Reshaping a nanobody against a Rhodoblastus dehydratase

The target is 3-hydroxybutyryl-CoA dehydratase from Rhodoblastus, possibly just one domain of it: MTAKWKTYYFEDLSLGMRETIAKTVTHDDIVSFAHLSGDHNPLHLDDDFAAQTQFGKRIAHGLFTASLISAVIGTHMPGPGAIYLQQSLTFKGPVHIGDEVIVSVEVAELIERGARCKLYCLATVAGKPVLEGDALVKVPARKTAAPKETAQA

The starting binder is a nanobody: QVQLQESGGGLVQPGGSLRLSCSASGSDLFSYRAGWYRQALGKQRELVANIYGGGTAAYIDSVKGRFTISRDNAKNMVYLQMNSLKPEDTAVYFCNAEAFTGRHSPDTADYWGQGTQVTVSS

Residues are numbered sequentially along each chain, without an antibody numbering scheme. Every structure and outcome here is computed, and nothing has been measured.

The site lies mostly on the target's strands, where Y120 and L122 offer a greasy surface among the charged R18, E106, E132 and D134. From the binder's CDR1, F30 rests on target K92, P129 and E132, and S31 hydrogen bonds to the backbone of target G127. In CDR2, Y52 hydrogen bonds to target E106, the G54 backbone to target Y120, and T56 to target D134. In CDR3, E98 forms a salt bridge with target R18, while F100 spreads over target R18, S104, E106, Y120 and L122. Each variant carries swaps in the binder and is compared with the parent sequence, the best design up to that point.

With T101I+R103L, the modelled interface deteriorates sharply. In this part of CDR3, T101 only grazes the target and R103 has no steady partner. The hydrophobic replacements find little to bury themselves against: I101 brushes target R18 and S104, and L103 brushes target T20 and I102. Meanwhile, CDR2 loses the packing of T56 on target Y120 and of A58 on target A108.

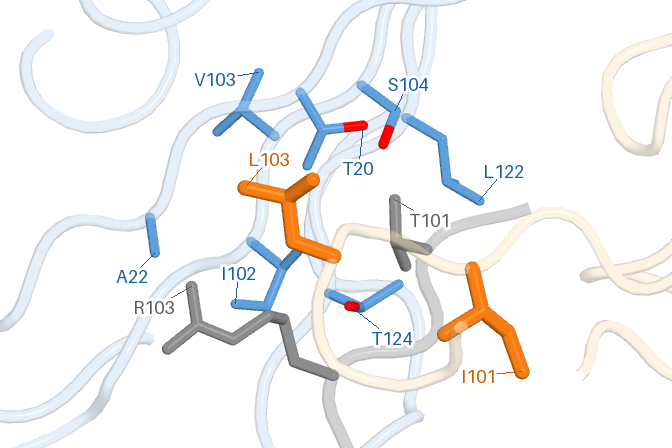
T101I+R103L near target T20, I102, S104 and L122, with old side chains in gray, new ones in orange and target residues in blue. The close-ups each come from a single predicted structure, whose polar contacts are dashed; the text goes by what most predictions agree on, which may be fewer bonds.

G54P+F100N+R103L is predicted to bind far worse. The model cannot place this variant with confidence, so we can only reason from what is removed. Proline restricts the backbone at binder position 54, which hydrogen bonded to target Y120, and a small polar asparagine is a poor substitute for the broad ring of F100. Either could be responsible.

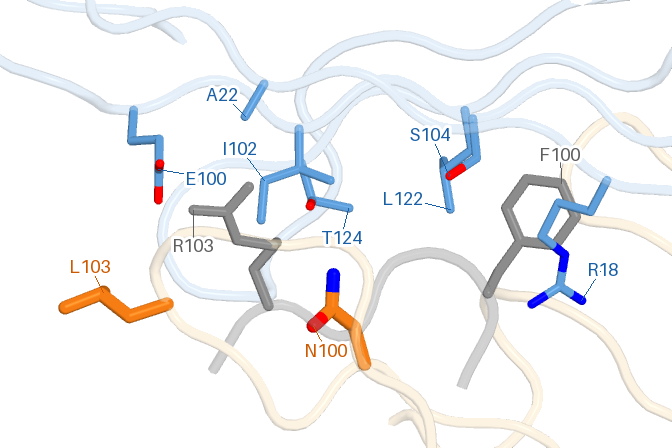
F100N and R103L laid onto the parent's pose, near target R18, I102, S104 and L122.

Y52M+G54W+F100V also comes out far behind in the prediction, again without a reliable pose. Methionine lacks the hydroxyl that Y52 offers target E106, tryptophan adds bulk where glycine brings the backbone close to target Y120, and valine has much less reach than phenylalanine. With all three changed together, we cannot divide the blame.

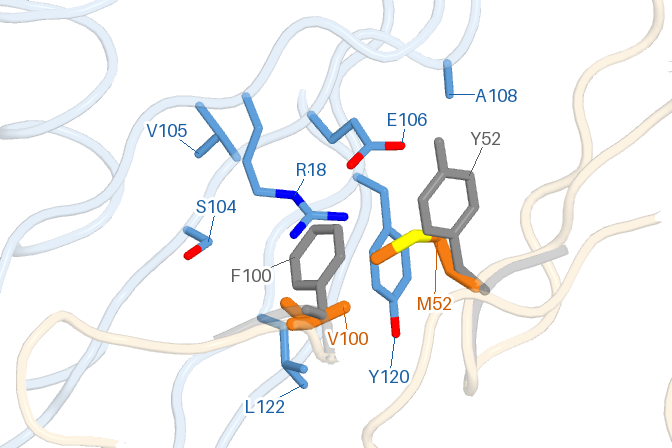
Y52M and F100V laid onto the parent's pose, near target R18, E106, Y120 and L122.

A99L+F100P is computed to be unfavorable. The backbone hydrogen bond from binder position 99 to target R18 disappears, and P100 rests only on target G127. The nanobody shifts, pulling F30 off its patch and bringing its E98 near the like charge of target E106. New contacts, including one from the G54 backbone to target E132, apparently do not compensate.

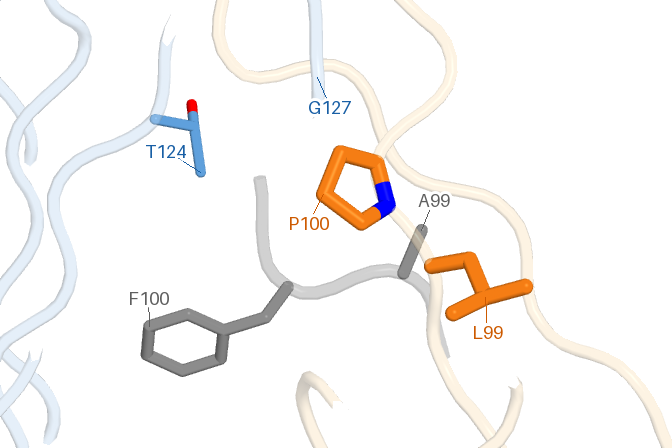
A99L+F100P near target T124 and G127, with the old binder laid onto the new pose.

F30Y+R103V+H104M is predicted to impair binding severely, and no trustworthy pose emerges. Of the three original residues, only F30 has steady contacts. An added hydroxyl might fit badly among target K92, P129 and E132, but the two CDR3 swaps could equally have disturbed their loop.

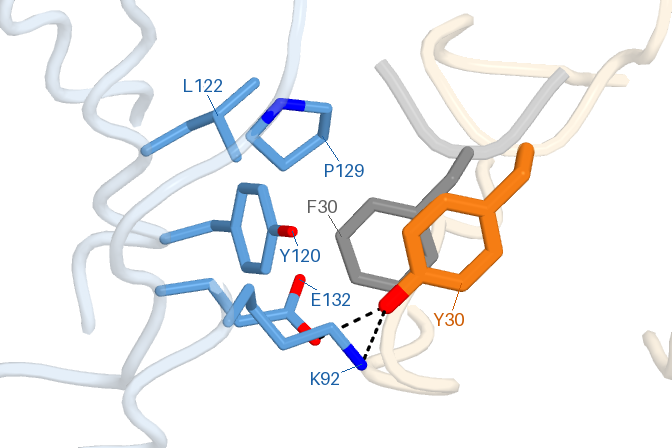
F30Y beside target K92, P129 and E132.

For F30S+S31I+R103S, the modelled interface deteriorates. S30 makes none of the ring's contacts, and I31 trades the hydrogen bond to target G127 for packing on target P129. Binder position 103 stays unengaged. CDR2 also loosens from target Y120, as T56 stops packing there and the G54 backbone switches to target E132.

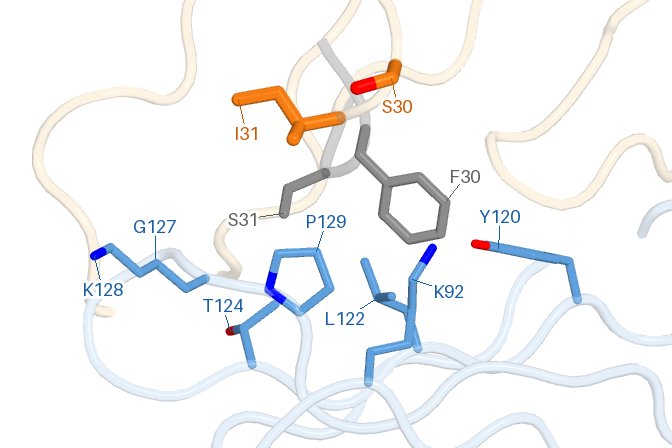
F30S and S31I near target K92, G127 and P129.

A57L+H104S is predicted to improve binding. The local changes are modest: in CDR2, L57 skims target A108 just as alanine did, and in CDR3, the small serine lightly meets target E100, I102, A126 and G127, where histidine had no steady contact. The larger change is a shift in pose. Binder F30 leaves its patch, Y32 settles on target Y120 and L122, and framework L47 packs against target L15. That new hydrophobic packing plausibly explains the gain, though neither swap can be credited alone. Both enter the parent sequence.

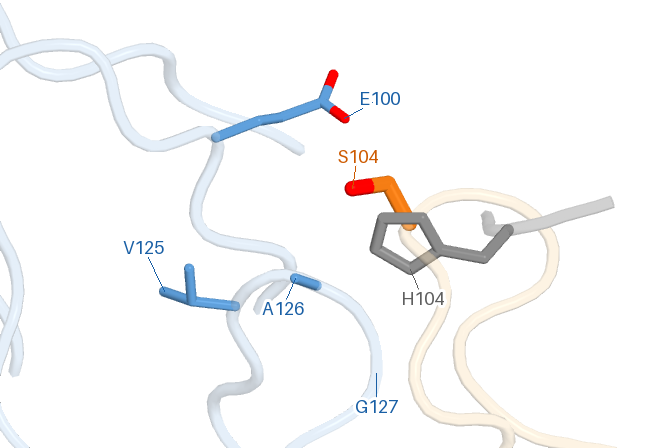
H104S near target E100, A126 and G127.

R33A+G102D+D107S comes out far behind in the prediction, with no dependable pose. Alanine removes a positive charge that sat near target R18, which might seem helpful. But in the parent sequence, binder G102 shares a backbone hydrogen bond with target G127, and binder D107 packs on target I102 and T124 and hydrogen bonds to the latter. Disturbing these CDR3 supports may outweigh any relief.

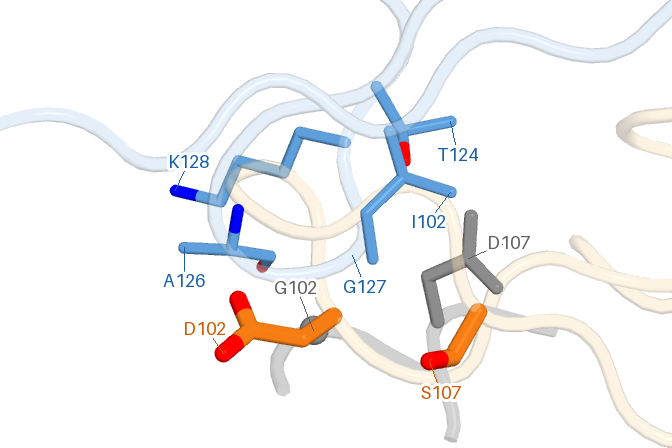
G102D and D107S laid onto the parent's pose, near target I102, T124 and G127.

T101I+S104A is predicted to bind worse. I101 loses threonine's slight touch on target G127, and A104 keeps only a glancing contact with target A126. Binder R33 gains a salt bridge to target E106, but Y32 comes off target Y120, and F100 comes off target L122 and P129. The two hydroxyls may help position the loop, and so support packing elsewhere.

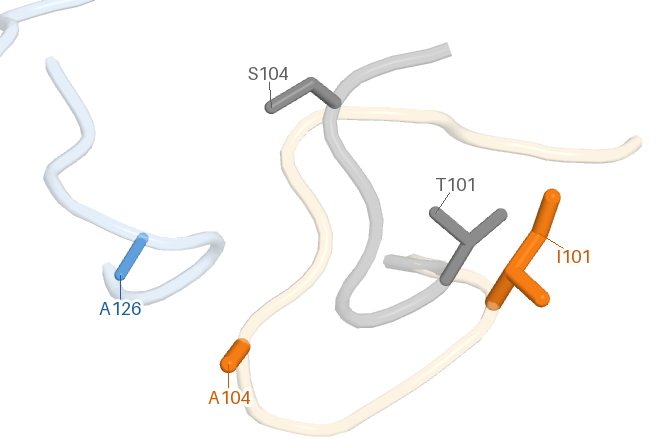
T101I+S104A near target A126, with the old binder laid onto the new pose.

With D28I+L29G+R33K, all in CDR1, the modelled interface improves. Binder positions 28 and 29 have no steady target contact before or after. K33 remains near the like charge of target R18, but also forms a salt bridge with target E106, which the parent's arginine does not. That pairing is a reasonable explanation, although the other swaps could act through the loop's shape. All three are carried forward.

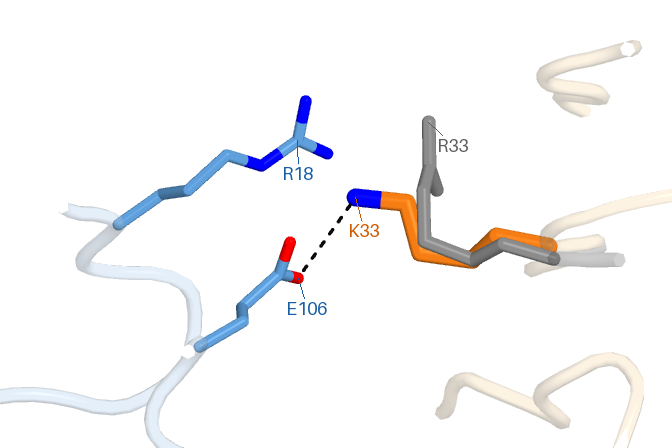
R33K beside target R18 and E106.

G102P on its own is computed to be unfavorable. The backbone hydrogen bond to target G127 is lost, along with the packing of binder Y32 on target Y120 and of F100 on target L122 and P129. Proline has no backbone NH and allows few conformations, so it probably cannot reproduce the turn that glycine gives CDR3.

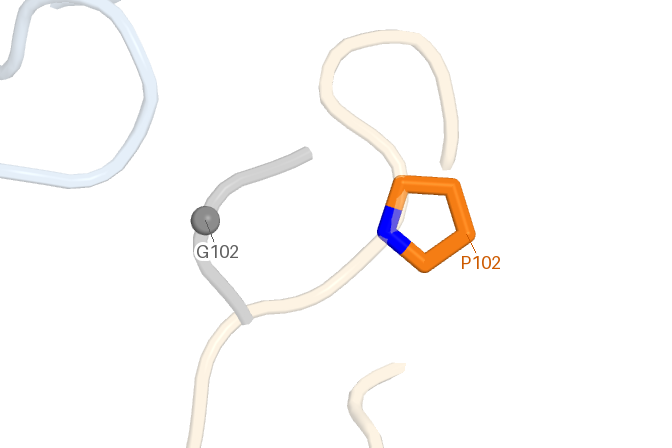
G102P, with the old binder laid onto the new pose and no target residue close enough to draw.

T56Q+R103F+S104R is predicted to bind much worse. The longer Q56 packs on target Y120 but gives up threonine's hydrogen bond to target D134. Binder R103, by now making backbone hydrogen bonds to target A126 and G127, becomes a phenylalanine that hardly reaches them, and R104 finds no steady partner. Binder G102 and D107 lose their hydrogen bonds too. A little new packing seems a poor exchange for these polar contacts.

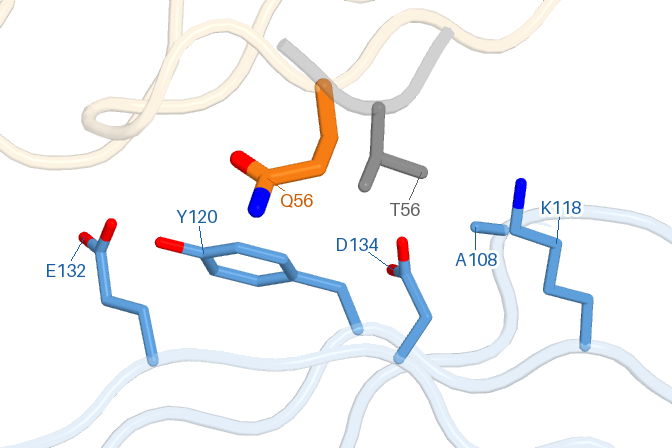
T56Q among target K118, Y120, E132 and D134.

R103K leaves the prediction essentially unchanged. Lysine keeps the same hydrogen bonds to target A126 and G127, which makes sense because they run from backbone to backbone, and it preserves a long, positive side chain. The parent sequence keeps its arginine.

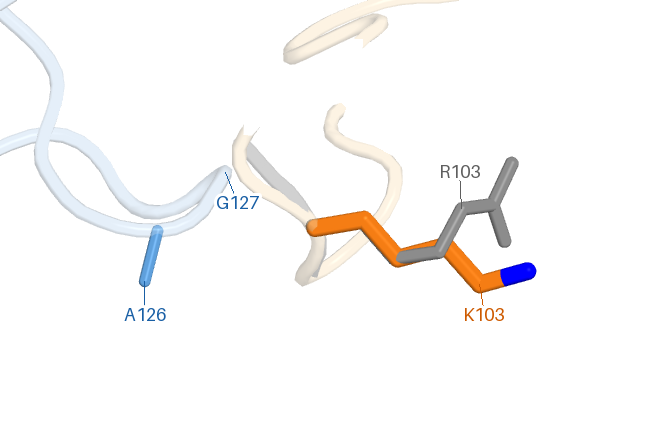
R103K beside target A126 and G127.

F30S alone comes out ahead in the prediction and joins the parent sequence. Neither residue has a steady target contact in this pose, but nearby binder Y32 gains packing on target E106. Removing an idle ring may let CDR1 settle more closely. Notice that the same swap was part of a losing variant when F30 still lay on the target, although it had two companions then.

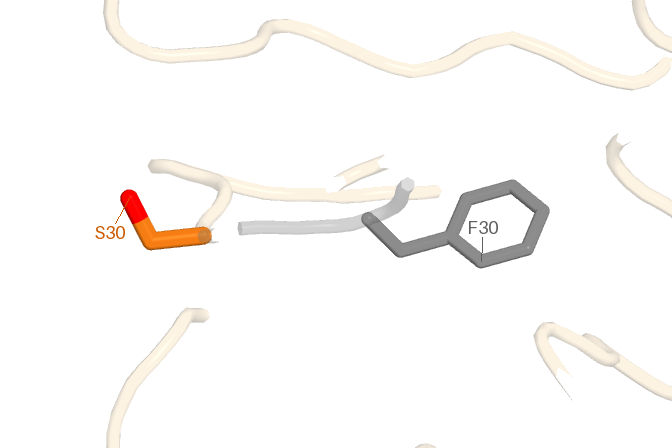
F30S, with the old binder laid onto the new pose and no target residue close enough to draw.

F100D+G102N is predicted to impair binding. The ring of F100 covers target L122, T124, G127 and P129, a largely nonpolar patch ill suited to a charged aspartate, and D100 merely grazes G127. N102 loses glycine's faint contacts. Binder Y32 also lets go of target R18 and E106, while binder R103 moves onto target L122, close to the like charge of R18.

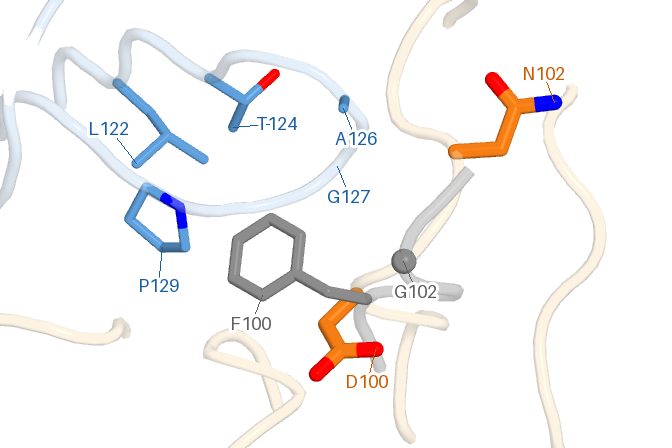
F100D+G102N near target L122, T124, G127 and P129.

K33R+G102P is computed to be unfavorable, and the contacts do not explain why. R33 keeps the salt bridge to target E106, so that pairing is not unique to lysine, and P102 brushes target A126 and G127 as glycine does. Proline is the likelier suspect, since it was unfavorable alone in an earlier parent.

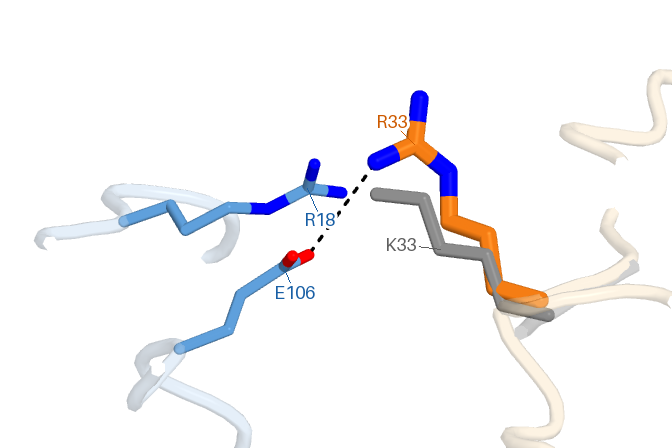
K33R next to target R18 and E106.

The best design overall carries D28I+L29G+F30S+R33K+A57L+H104S. It has a confidently modelled interface and is predicted to bind far better than the start: QVQLQESGGGLVQPGGSLRLSCSASGSIGSSYKAGWYRQALGKQRELVANIYGGGTLAYIDSVKGRFTISRDNAKNMVYLQMNSLKPEDTAVYFCNAEAFTGRSSPDTADYWGQGTQVTVSS

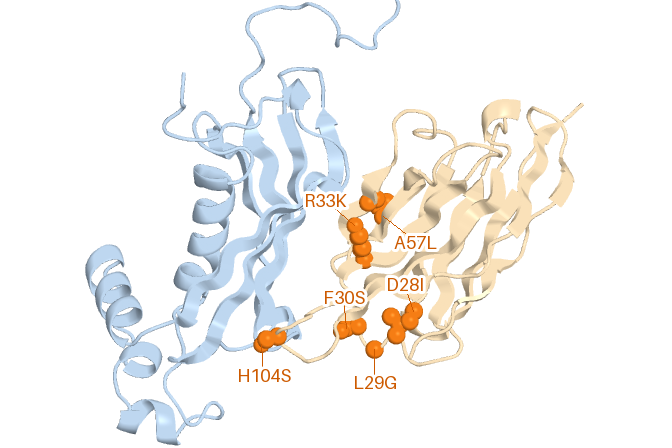
The final complex, with the target in pale blue, the binder in pale orange and the side chains that differ from the start as orange spheres.

So what does this target want? The predictions favor aromatic side chains at binder positions 32, 52 and 100. Y32 and Y52 pack around target Y120 while hydrogen bonding to E106, and Y32 and F100 share target L122, with F100 extending to T124 and P129. Around them, the favored design matches charges: binder K33 with target E106, binder E98 with target R18, and framework K64 with target E109. CDR2 contributes a glycine at 54 whose backbone bonds to target E132, a short hydroxyl side chain at 56 for target D134, and A58 against target A108, while framework L47 covers target L15.

The predictions also favor a small serine at binder position 30 once that position is off the target, glycine at 102 and serine at 104, with arginine or lysine serving equally at 103. They disfavor proline at 102, and every variant that removes the ring at 100 or adds hydrophobic residues at 101 or 103 falls behind, though always with several swaps at once. The safest course in these models is to preserve the aromatic contacts and their polar partners, and to avoid stiffening CDR3 or making it greasier.